The target was the UPF0250 protein M301_2609 from Pseudomonadota.

Target sequence: MADIEPHTAPPLIDFPTDFPIKVMGNTESQFPETVILLIQTIVPTFNPENIESRISSSGKYTSLTCTVRVESQVQLDDIYRLISAHPLVKFAL

Starting nanobody, numbered sequentially along the chain: EVQLVESGGGLVQPGRSLTLSCAASGFTLSGAYSGWYRQAPGKQRELVAAILDSIINYADSVKGRFTISRDNAKNSIYLQMNSLRPEDTALYYCAAYRLLGSNKFYWGQGTQVTVSS

Folding the sequences together gives this model.
């Protein structure tokens, strides 16, 4: 058995970090405003000024990228769980 | 031009109440995300309360003491702050956002609330 060093292995996420959360929903819905509310229940300091949006080629869906300062994997997972559970959210990456 | 104008801040003793008001012009609050944020010295700006239609969200530290409301006819939101504590001392900002419209997040200039004996 090789003794394993700590880690030159690539860390996947080093916290705290500004993490880009991507969320998709129907263009004609309030999902973006709702996502802001949901993120802020977990990260009250989330700055929504720099939210980016893109509308699908068909115009039916919009993707929203929210860059959130996250402090831990647990916090990031909690945000995804909350967002993904909401009926207006079609998909979260 | 969009403007959010806060009023109602001041110096009060612990345990007292204040009502903050925010009037919007050039931006319709009905159907929009809007709310109150605060920033104490040396701290990041944080959410206090937000409203989207009938959905309301409060920071844990103010639940049960603060109440947000919206008056669509006056295009205004309010923050009723009861049982004020010294840790509520901050500059309070009104904010609003809507994707299908301006797609821009707007801030007021802020109103100071100081809670001190």
């Amino acid at each position: 058995m090789a003794d394993i060093e700590p880690h030159t292995a690539p860390p996947l996420i080093d916290f705290p970090t500004d993490f880009p959360i991507k969320v998709m929903g129907n263009t004609e819905s309030q999902f973006p405003e709702t996502v802001i509310l949901l993120i802020q229940t977990i990260v009250p300091t989330f700055n929504p000024e720099n939210i980016e949006s893109r509308i699908s080629s068909s115009g039916k869906y919009t993707s929203l990228t929210c860059t959130v300062r996250v402090e831990s994997q647990v916090q990031l997972d909690d945000i995804y769980r909350l967002i993904s559970a909401h009926p207006l959210v079609k998909f979260a990456l | 031009e969009v403007q959010l104008v806060e009023s109602g801040g001041g110096l009060v003793q612990p345990g007292r109440s204040l009502t903050l008001s925010c009037a919007a012009s050039g931006f319709t609050l009905s159907g929009a995300y809007s709310g109150w944020y605060r920033q104490a010295p040396g701290k990041q700006r944080e959410l206090v309360a937000a409203i989207l239609d009938s959905i309301i969200n409060y920071a844990d530290s103010v639940k049960g003491r603060f109440t947000i409301s919206r008056d669509n006819a006056k295009n205004s939101i309010y923050l009723q702050m009861n049982s004020l504590r010294p840790e509520d001392t901050a500059l309070y900002y009104c904010a609003a956002y809507r994707l299908l419209g301006s797609n821009k997040f707007y801030w007021g200039q802020g109103t100071q609330v100081t809670v001190s004996s």

All structures and binding effects described here were predicted by computation, and none is an experimental result.

## Round 1: L52V, L99Y, N103P

Predicted affinity rose when L52V, L99Y and N103P were made together, and the variant became the parent sequence. In the binder's CDR3, Tyr99 kept leucine's contact with target Pro32 and backbone hydrogen bond to Glu33, while also reaching target Ser53 and hydrogen-bonding to Thr62. Binder Pro103 gave up a marginal contact with target Ser53. In CDR2, the shorter Val52 still met target Glu33 and Leu37 but no longer Thr34. Hydrogen bonds elsewhere shifted or disappeared, and no single substitution could be credited.

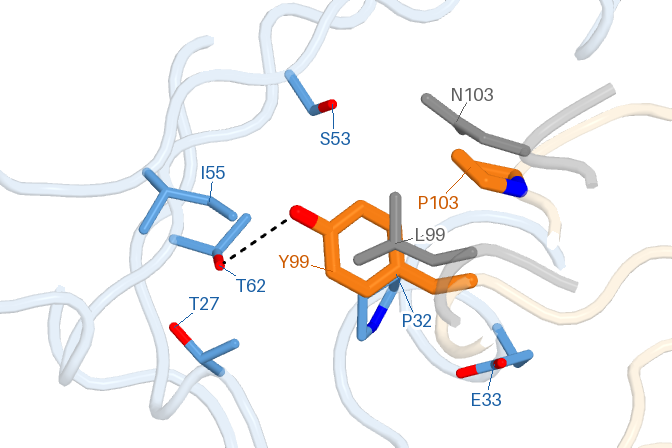
L99Y and N103P near target Pro32, Glu33, Ser53 and Thr62, with old side chains in gray, new ones in orange and target residues in blue. Here and below, any dashes link polar atoms that lie close in one sampled model; the text follows the consensus of the predictions, so the two can differ.

## Round 2: R98S

R98S brought a large predicted loss and was discarded. Arg98, in the binder's CDR3, had only grazed target Glu33, yet the serine variant could not be placed reliably on the target. So slight a contact did not explain the result; arginine may have supported the loop's shape or supplied a favorable charge.

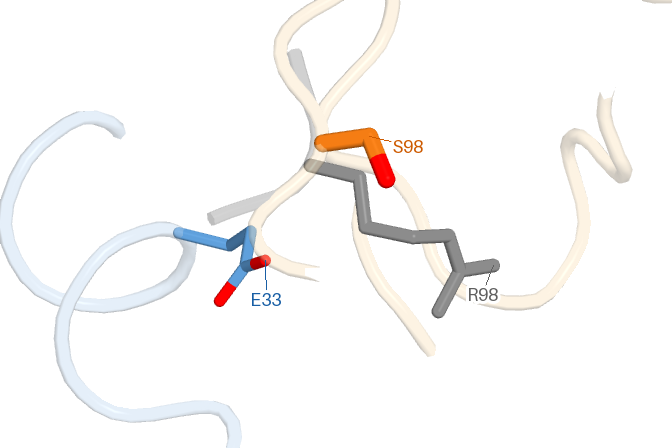
R98S beside target Glu33, with the variant superimposed on the parent's pose.

## Round 3: D53S, N57H

With D53S and N57H in CDR2, predicted affinity fell sharply, and the parent sequence was kept. Binder Asp53 had lain at the fringe of target Gln30, whereas Asn57 had rested against target Leu37 and Thr41 and hydrogen-bonded to the Gln40 backbone. No dependable complex emerged. A histidine ring may have fitted poorly against this helix, but the two effects could not be separated.

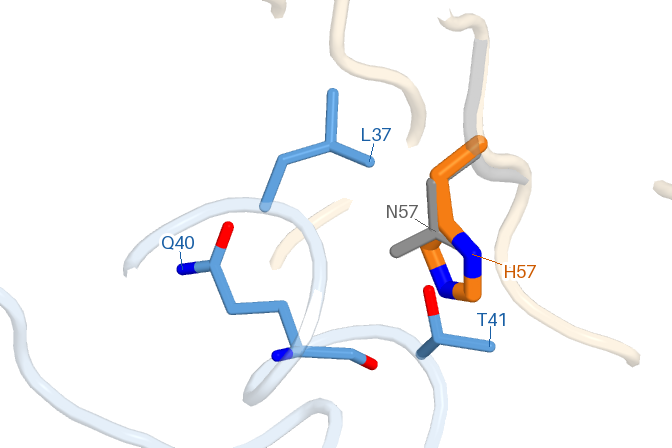
N57H overlaid on the parent's pose, with target Leu37, Gln40 and Thr41.

## Round 4: I55L, Y99L

The variant carrying I55L and the reversion Y99L was expected to be a stronger binder and became the parent sequence. Binder Leu55 touched target Leu37, as isoleucine had. Binder Leu99 lost the contact with target Ser53 and the hydrogen bond to Thr62, but still met Pro32 and Thr62 and kept its backbone bond to Glu33. Tyrosine's extra interactions therefore seemed dispensable, although the contacts did not explain the gain.

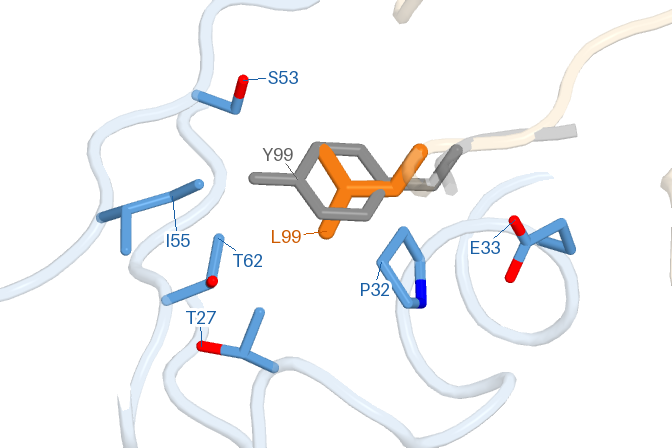
Y99L among target Pro32, Glu33, Ser53 and Thr62.

## Round 5: D53G, P103N

D53G and the reversion P103N gave a predicted gain, and both were carried forward. Binder Gly53 surrendered the hydrogen bond that aspartate made to target Gln30 in this parent. Binder Asn103 formed one to target Ser53, where proline had made no lasting contact, and binder Leu100 now reached target Glu28. Removing proline may have let CDR3 settle more comfortably, though the glycine could also have contributed.

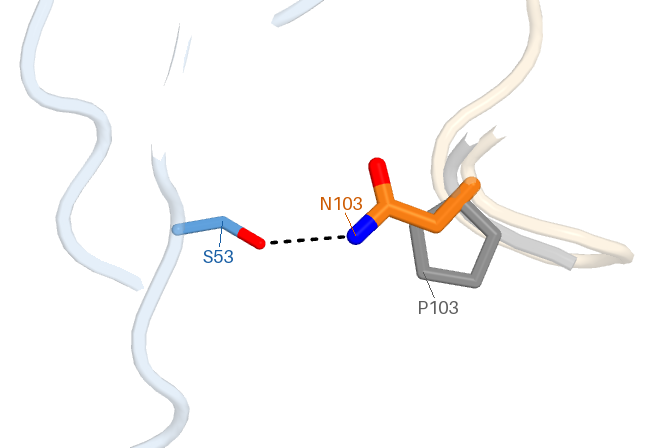
P103N beside target Ser53.

## Round 6: Y33L

Predicted affinity decreased greatly with Y33L, which was not retained. Tyr33, in the binder's CDR1, had lain across Glu33, Ile36, Leu37 and Gln40 of the target helix and hydrogen-bonded to Gln40. With leucine, the binding mode became uncertain. Hydrophobicity alone was apparently insufficient where tyrosine offered both a broad ring and a polar tip.

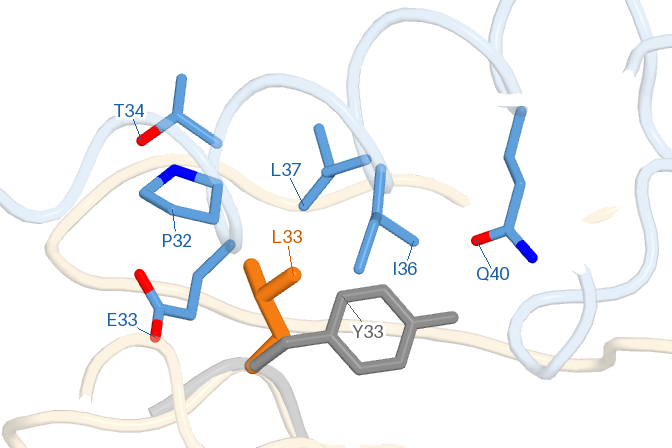
Y33L superimposed on the parent's pose, facing target Glu33, Ile36, Leu37 and Gln40.

## Round 7: V52I, N57L, R98E

Combining V52I, N57L and R98E produced a large predicted loss, leaving the parent sequence unchanged. Binder Val52 had contacted target Glu33 and Leu37, and binder Asn57 had met Leu37 and Thr41; the variant had no well-defined placement. R98E put a negative charge near target Glu33 and removed the same arginine as round 2, making it a plausible but unproven cause.

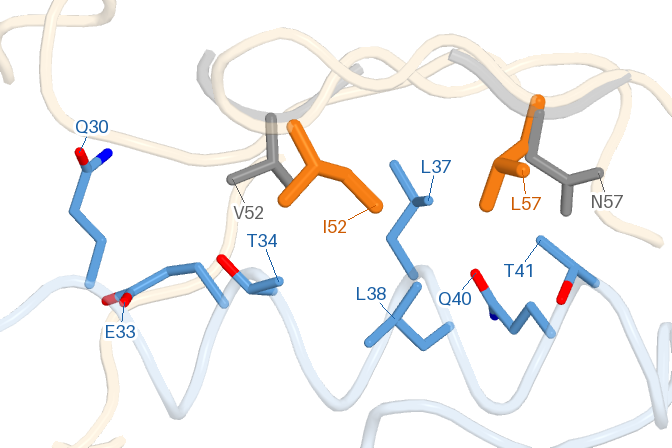
V52I and N57L overlaid on the parent's pose, near target Glu33, Leu37 and Thr41.

## Round 8: L55M, L99Y, L100S

The variant with L55M, L99Y and L100S was expected to be a weaker binder and was set aside. Binder Met55 added a contact with target Thr34, and Tyr99 one with target Ser53. Binder Ser100, however, lost leucine's contacts with the target loop at Thr27 and Glu28. Losing that nonpolar cover may have outweighed the additions.

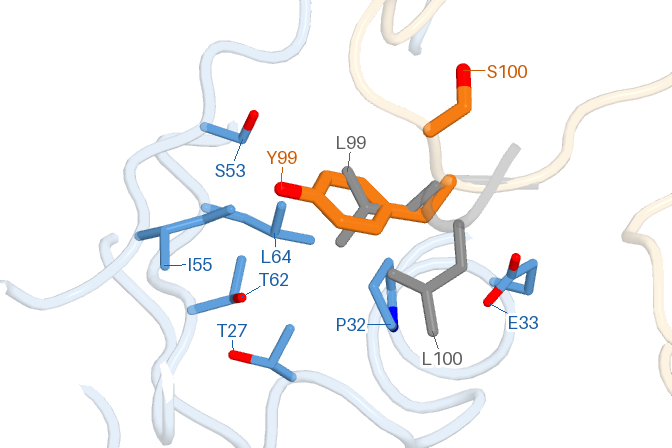
L99Y and L100S near target Thr27, Pro32, Ser53 and Thr62.

## Round 9: R98S, L99N, F105I

After R98S, L99N and F105I in CDR3, predicted affinity fell steeply, and none was kept. Binder Leu99 had contacted target Pro32 and Thr62, while Phe105 had covered target Ile36, Pro48 and Glu49. The new complex could not be modelled with confidence. Because R98S alone had been damaging, little could be concluded about the other substitutions.

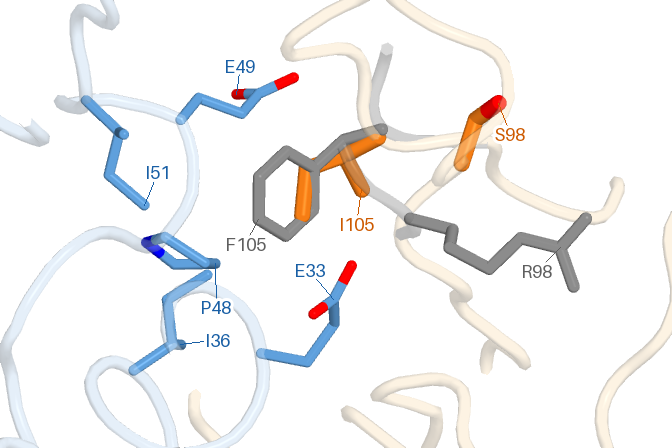
F105I and R98S laid onto the parent's pose, with target Glu33, Ile36, Pro48 and Glu49.

## Round 10: I56T, N57L, L100G

I56T, N57L and L100G together caused a large predicted loss and were dropped. Binder Leu57 kept the contacts with target Leu37 and Thr41 and added Gln40, while Thr56 lost a faint contact with target Leu37. Binder Gly100 no longer reached target Thr27 or Glu28. As in round 8, removal of Leu100 accompanied a loss, suggesting without proving that its side chain mattered.

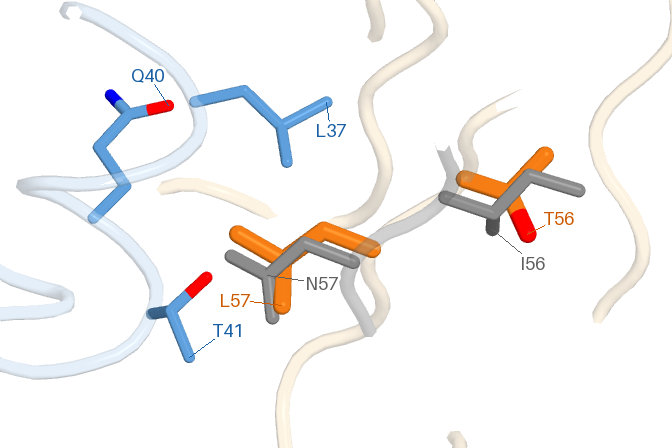
N57L and I56T beside target Leu37, Gln40 and Thr41.

## Round 11: G31L, V52I

Predicted affinity decreased sharply with G31L and V52I, so the parent sequence stood. Binder Gly31 had hydrogen-bonded through its backbone to target Gln30, and Val52 had sat against target Glu33 and Leu37. No reliable arrangement was found for the variant. Both substitutions added bulk, and either might have crowded the helix.

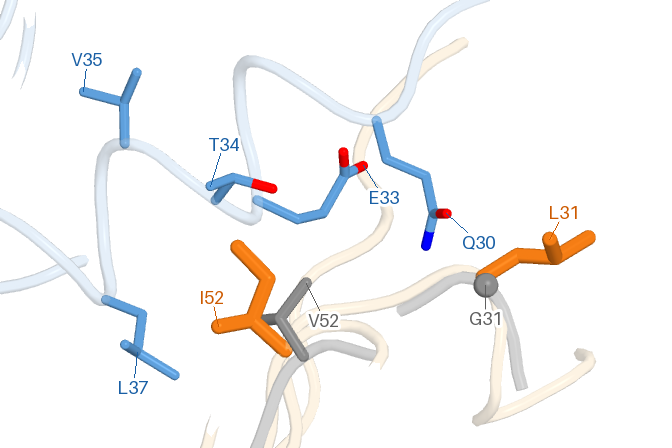
V52I and G31L superimposed on the parent's pose, near target Gln30, Glu33 and Leu37.

## Round 12: G31L, I56V

Pairing G31L with I56V gave a large predicted loss, and neither was adopted. Binder Ile56 had only brushed target Leu37, and the variant's placement was again uncertain. G31L, shared with the previous round, was the likelier cause, though never tested alone. Glycine permits backbone shapes that leucine disfavors, and the bond to target Gln30 may have needed one.

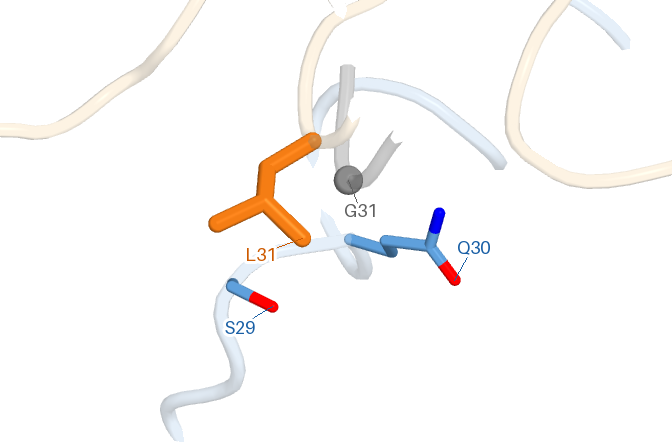
G31L beside target Ser29 and Gln30.

## Round 13: I51Y

The I51Y variant was expected to be a much weaker binder and was rejected. Ile51, in the binder's CDR2, had scarcely reached target Leu37. Tyrosine made no persistent contact, and the nanobody adopted a different pose. The larger ring may have disturbed the binder's own packing.

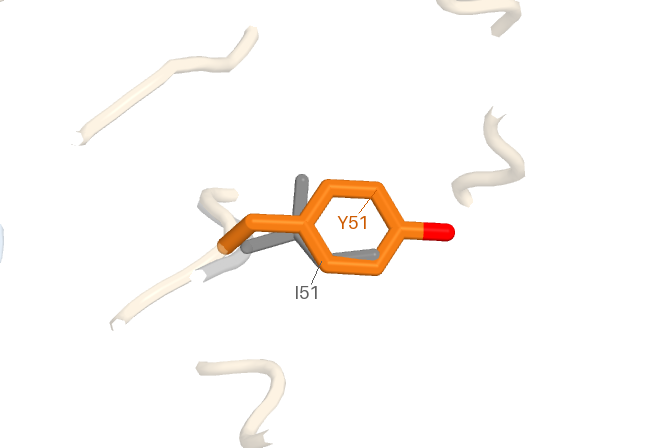
I51Y, with the parent binder laid onto the variant's pose.

## Round 14: N57T

Predicted affinity increased with N57T, which entered the parent sequence. Binder Asn57 had rested against target Leu37 and Thr41; threonine preserved the first contact and hydrogen-bonded to Thr41. With a methyl group and a hydroxyl on one short branch, it probably suited these neighboring nonpolar and polar residues.

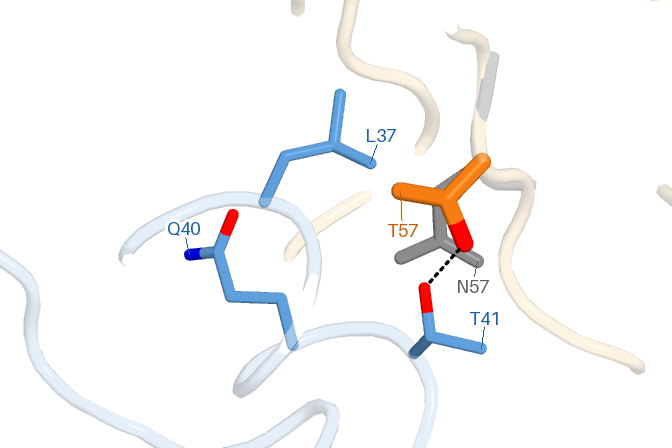
N57T against target Leu37, Gln40 and Thr41.

## Round 15: L99V

L99V led to a predicted loss, and leucine stayed. Binder Val99 preserved the contact with target Pro32 and the backbone bond to Glu33, but its neighbor Leu100 lost touch with target Thr27 and Glu28. Valine branches close to the backbone and may have shifted the loop, so that the cost appeared one residue away.

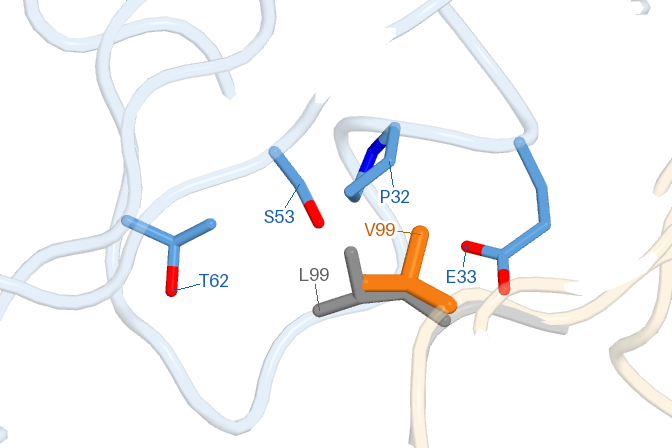
L99V among target Pro32, Glu33, Ser53 and Thr62.

## Round 16: F105H

With F105H, predicted affinity fell a long way, and phenylalanine was retained. Binder His105 still met target Pro48 and Glu49, even hydrogen-bonding to the latter, but lost Ile36. Binder Trp107 lost its own bond to target Glu49, while Tyr97 and Leu100 lost contact with target Glu33 and Glu28, respectively. The new polar bond apparently could not replace the nonpolar fit of the phenyl ring.

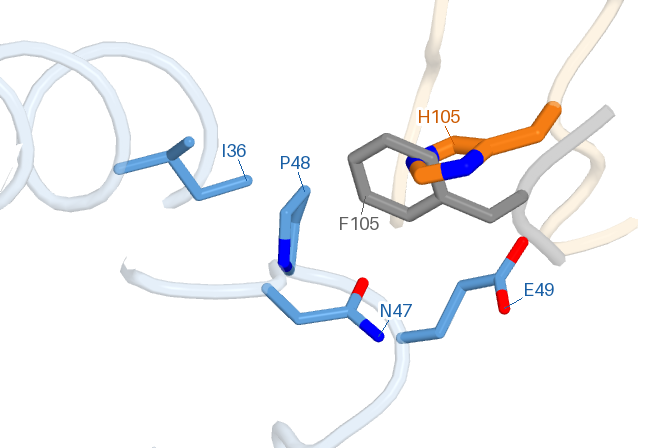
F105H beside target Ile36, Pro48 and Glu49.

## Round 17: A50W

A50W resulted in a large predicted loss and was discarded. Binder Ala50 had made only glancing contact with target Leu37 and Gln40, and the tryptophan variant found no convincing position. The space beside the helix was probably too small for an indole ring.

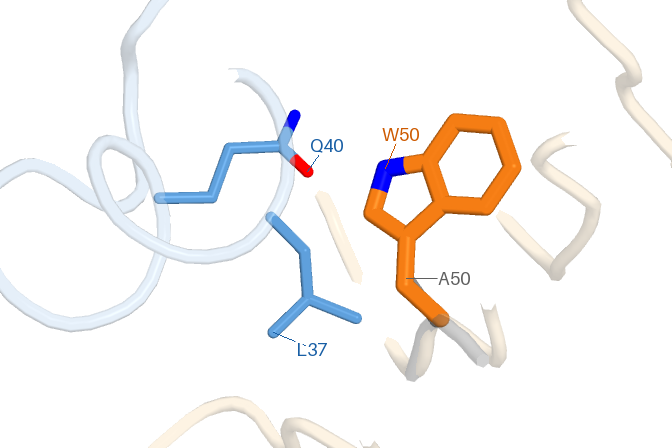
A50W overlaid on the parent's pose, next to target Leu37 and Gln40.

## Round 18: T57L

T57L left predicted affinity essentially unchanged, and the parent sequence kept threonine. Binder Leu57 lost the hydrogen bond to target Thr41 but lay against Leu37, Gln40 and Thr41, while binder Leu100 lost target Thr27. Broader packing seemed to compensate. This tolerance suggested that the losses in rounds 7 and 10 arose from substitutions other than N57L.

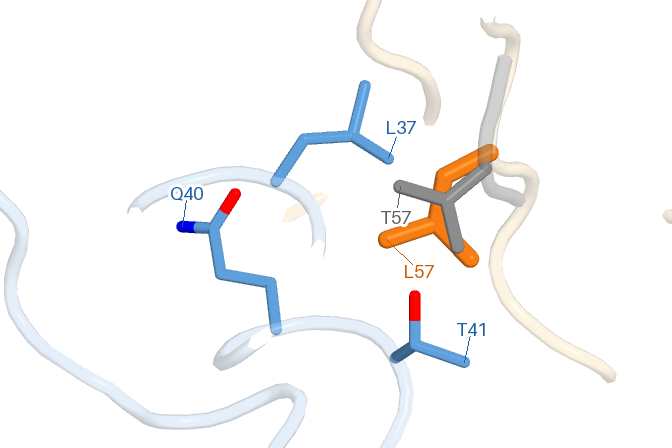
T57L against target Leu37, Gln40 and Thr41.

## Round 19: Y97R, L99S, N103D

The variant with Y97R, L99S and N103D was expected to be a far weaker binder and was not kept. Binder Tyr97 had covered target Glu33 and Ile36, Leu99 had met target Pro32, and Asn103 now only skimmed target Ser53. No trustworthy complex was obtained. Replacing aromatic and aliphatic surfaces with polar groups may have undermined CDR3's fit, but individual effects remained unresolved.

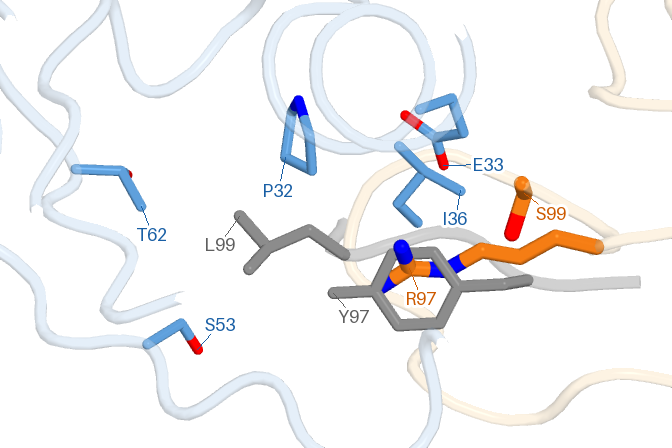
Y97R and L99S near target Pro32, Glu33 and Ile36.

## What the predictions favored

The best design came from round 14 and differed from the start by L52V, D53G, I55L and N57T, all in CDR2. It was expected to be a much stronger binder than the starting nanobody, although confidence in its modelled interface was only moderate.

Final sequence: EVQLVESGGGLVQPGRSLTLSCAASGFTLSGAYSGWYRQAPGKQRELVAAIVGSLITYADSVKGRFTISRDNAKNSIYLQMNSLRPEDTALYYCAAYRLLGSNKFYWGQGTQVTVSS

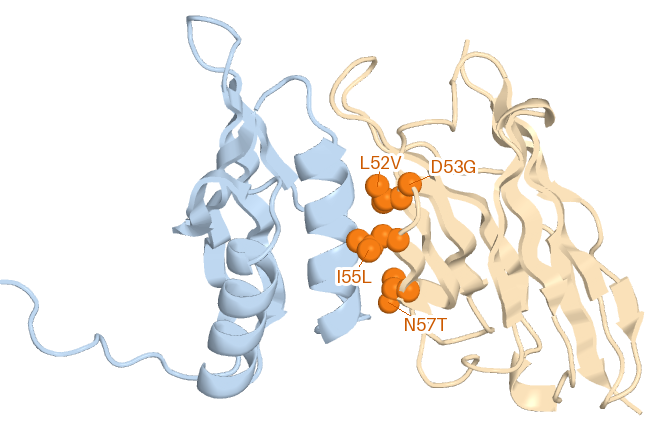
The final complex, with the target in pale blue, the binder in pale orange and side chains that differ from the start as orange spheres.

The predictions favored aromatic cover for the target helix from Glu33 to Gln40. Binder Tyr33, Tyr97 and Phe105 supplied it, with single substitutions supporting the importance of Tyr33 and Phe105. Around target Leu37, the preferred design used aliphatic residues at binder positions 52 and 55, while threonine or leucine served at 57. Binder Leu99 and Leu100 extended the interface over target Pro32, Thr27 and Glu28. Hydrogen bonds ran from binder Tyr33 and Tyr37 to target Gln40, from Trp107 to target Glu49, and from the Gly31 and Leu99 backbones to target Gln30 and Glu33.

The predictions also favored keeping binder Ala50, Ile51 and Arg98 despite their sparse contacts, and probably Gly31. They disfavored large rings at binder positions 50 and 51, leucine at 33, valine at 99, histidine at 105 and, less certainly, a shortened side chain at 100.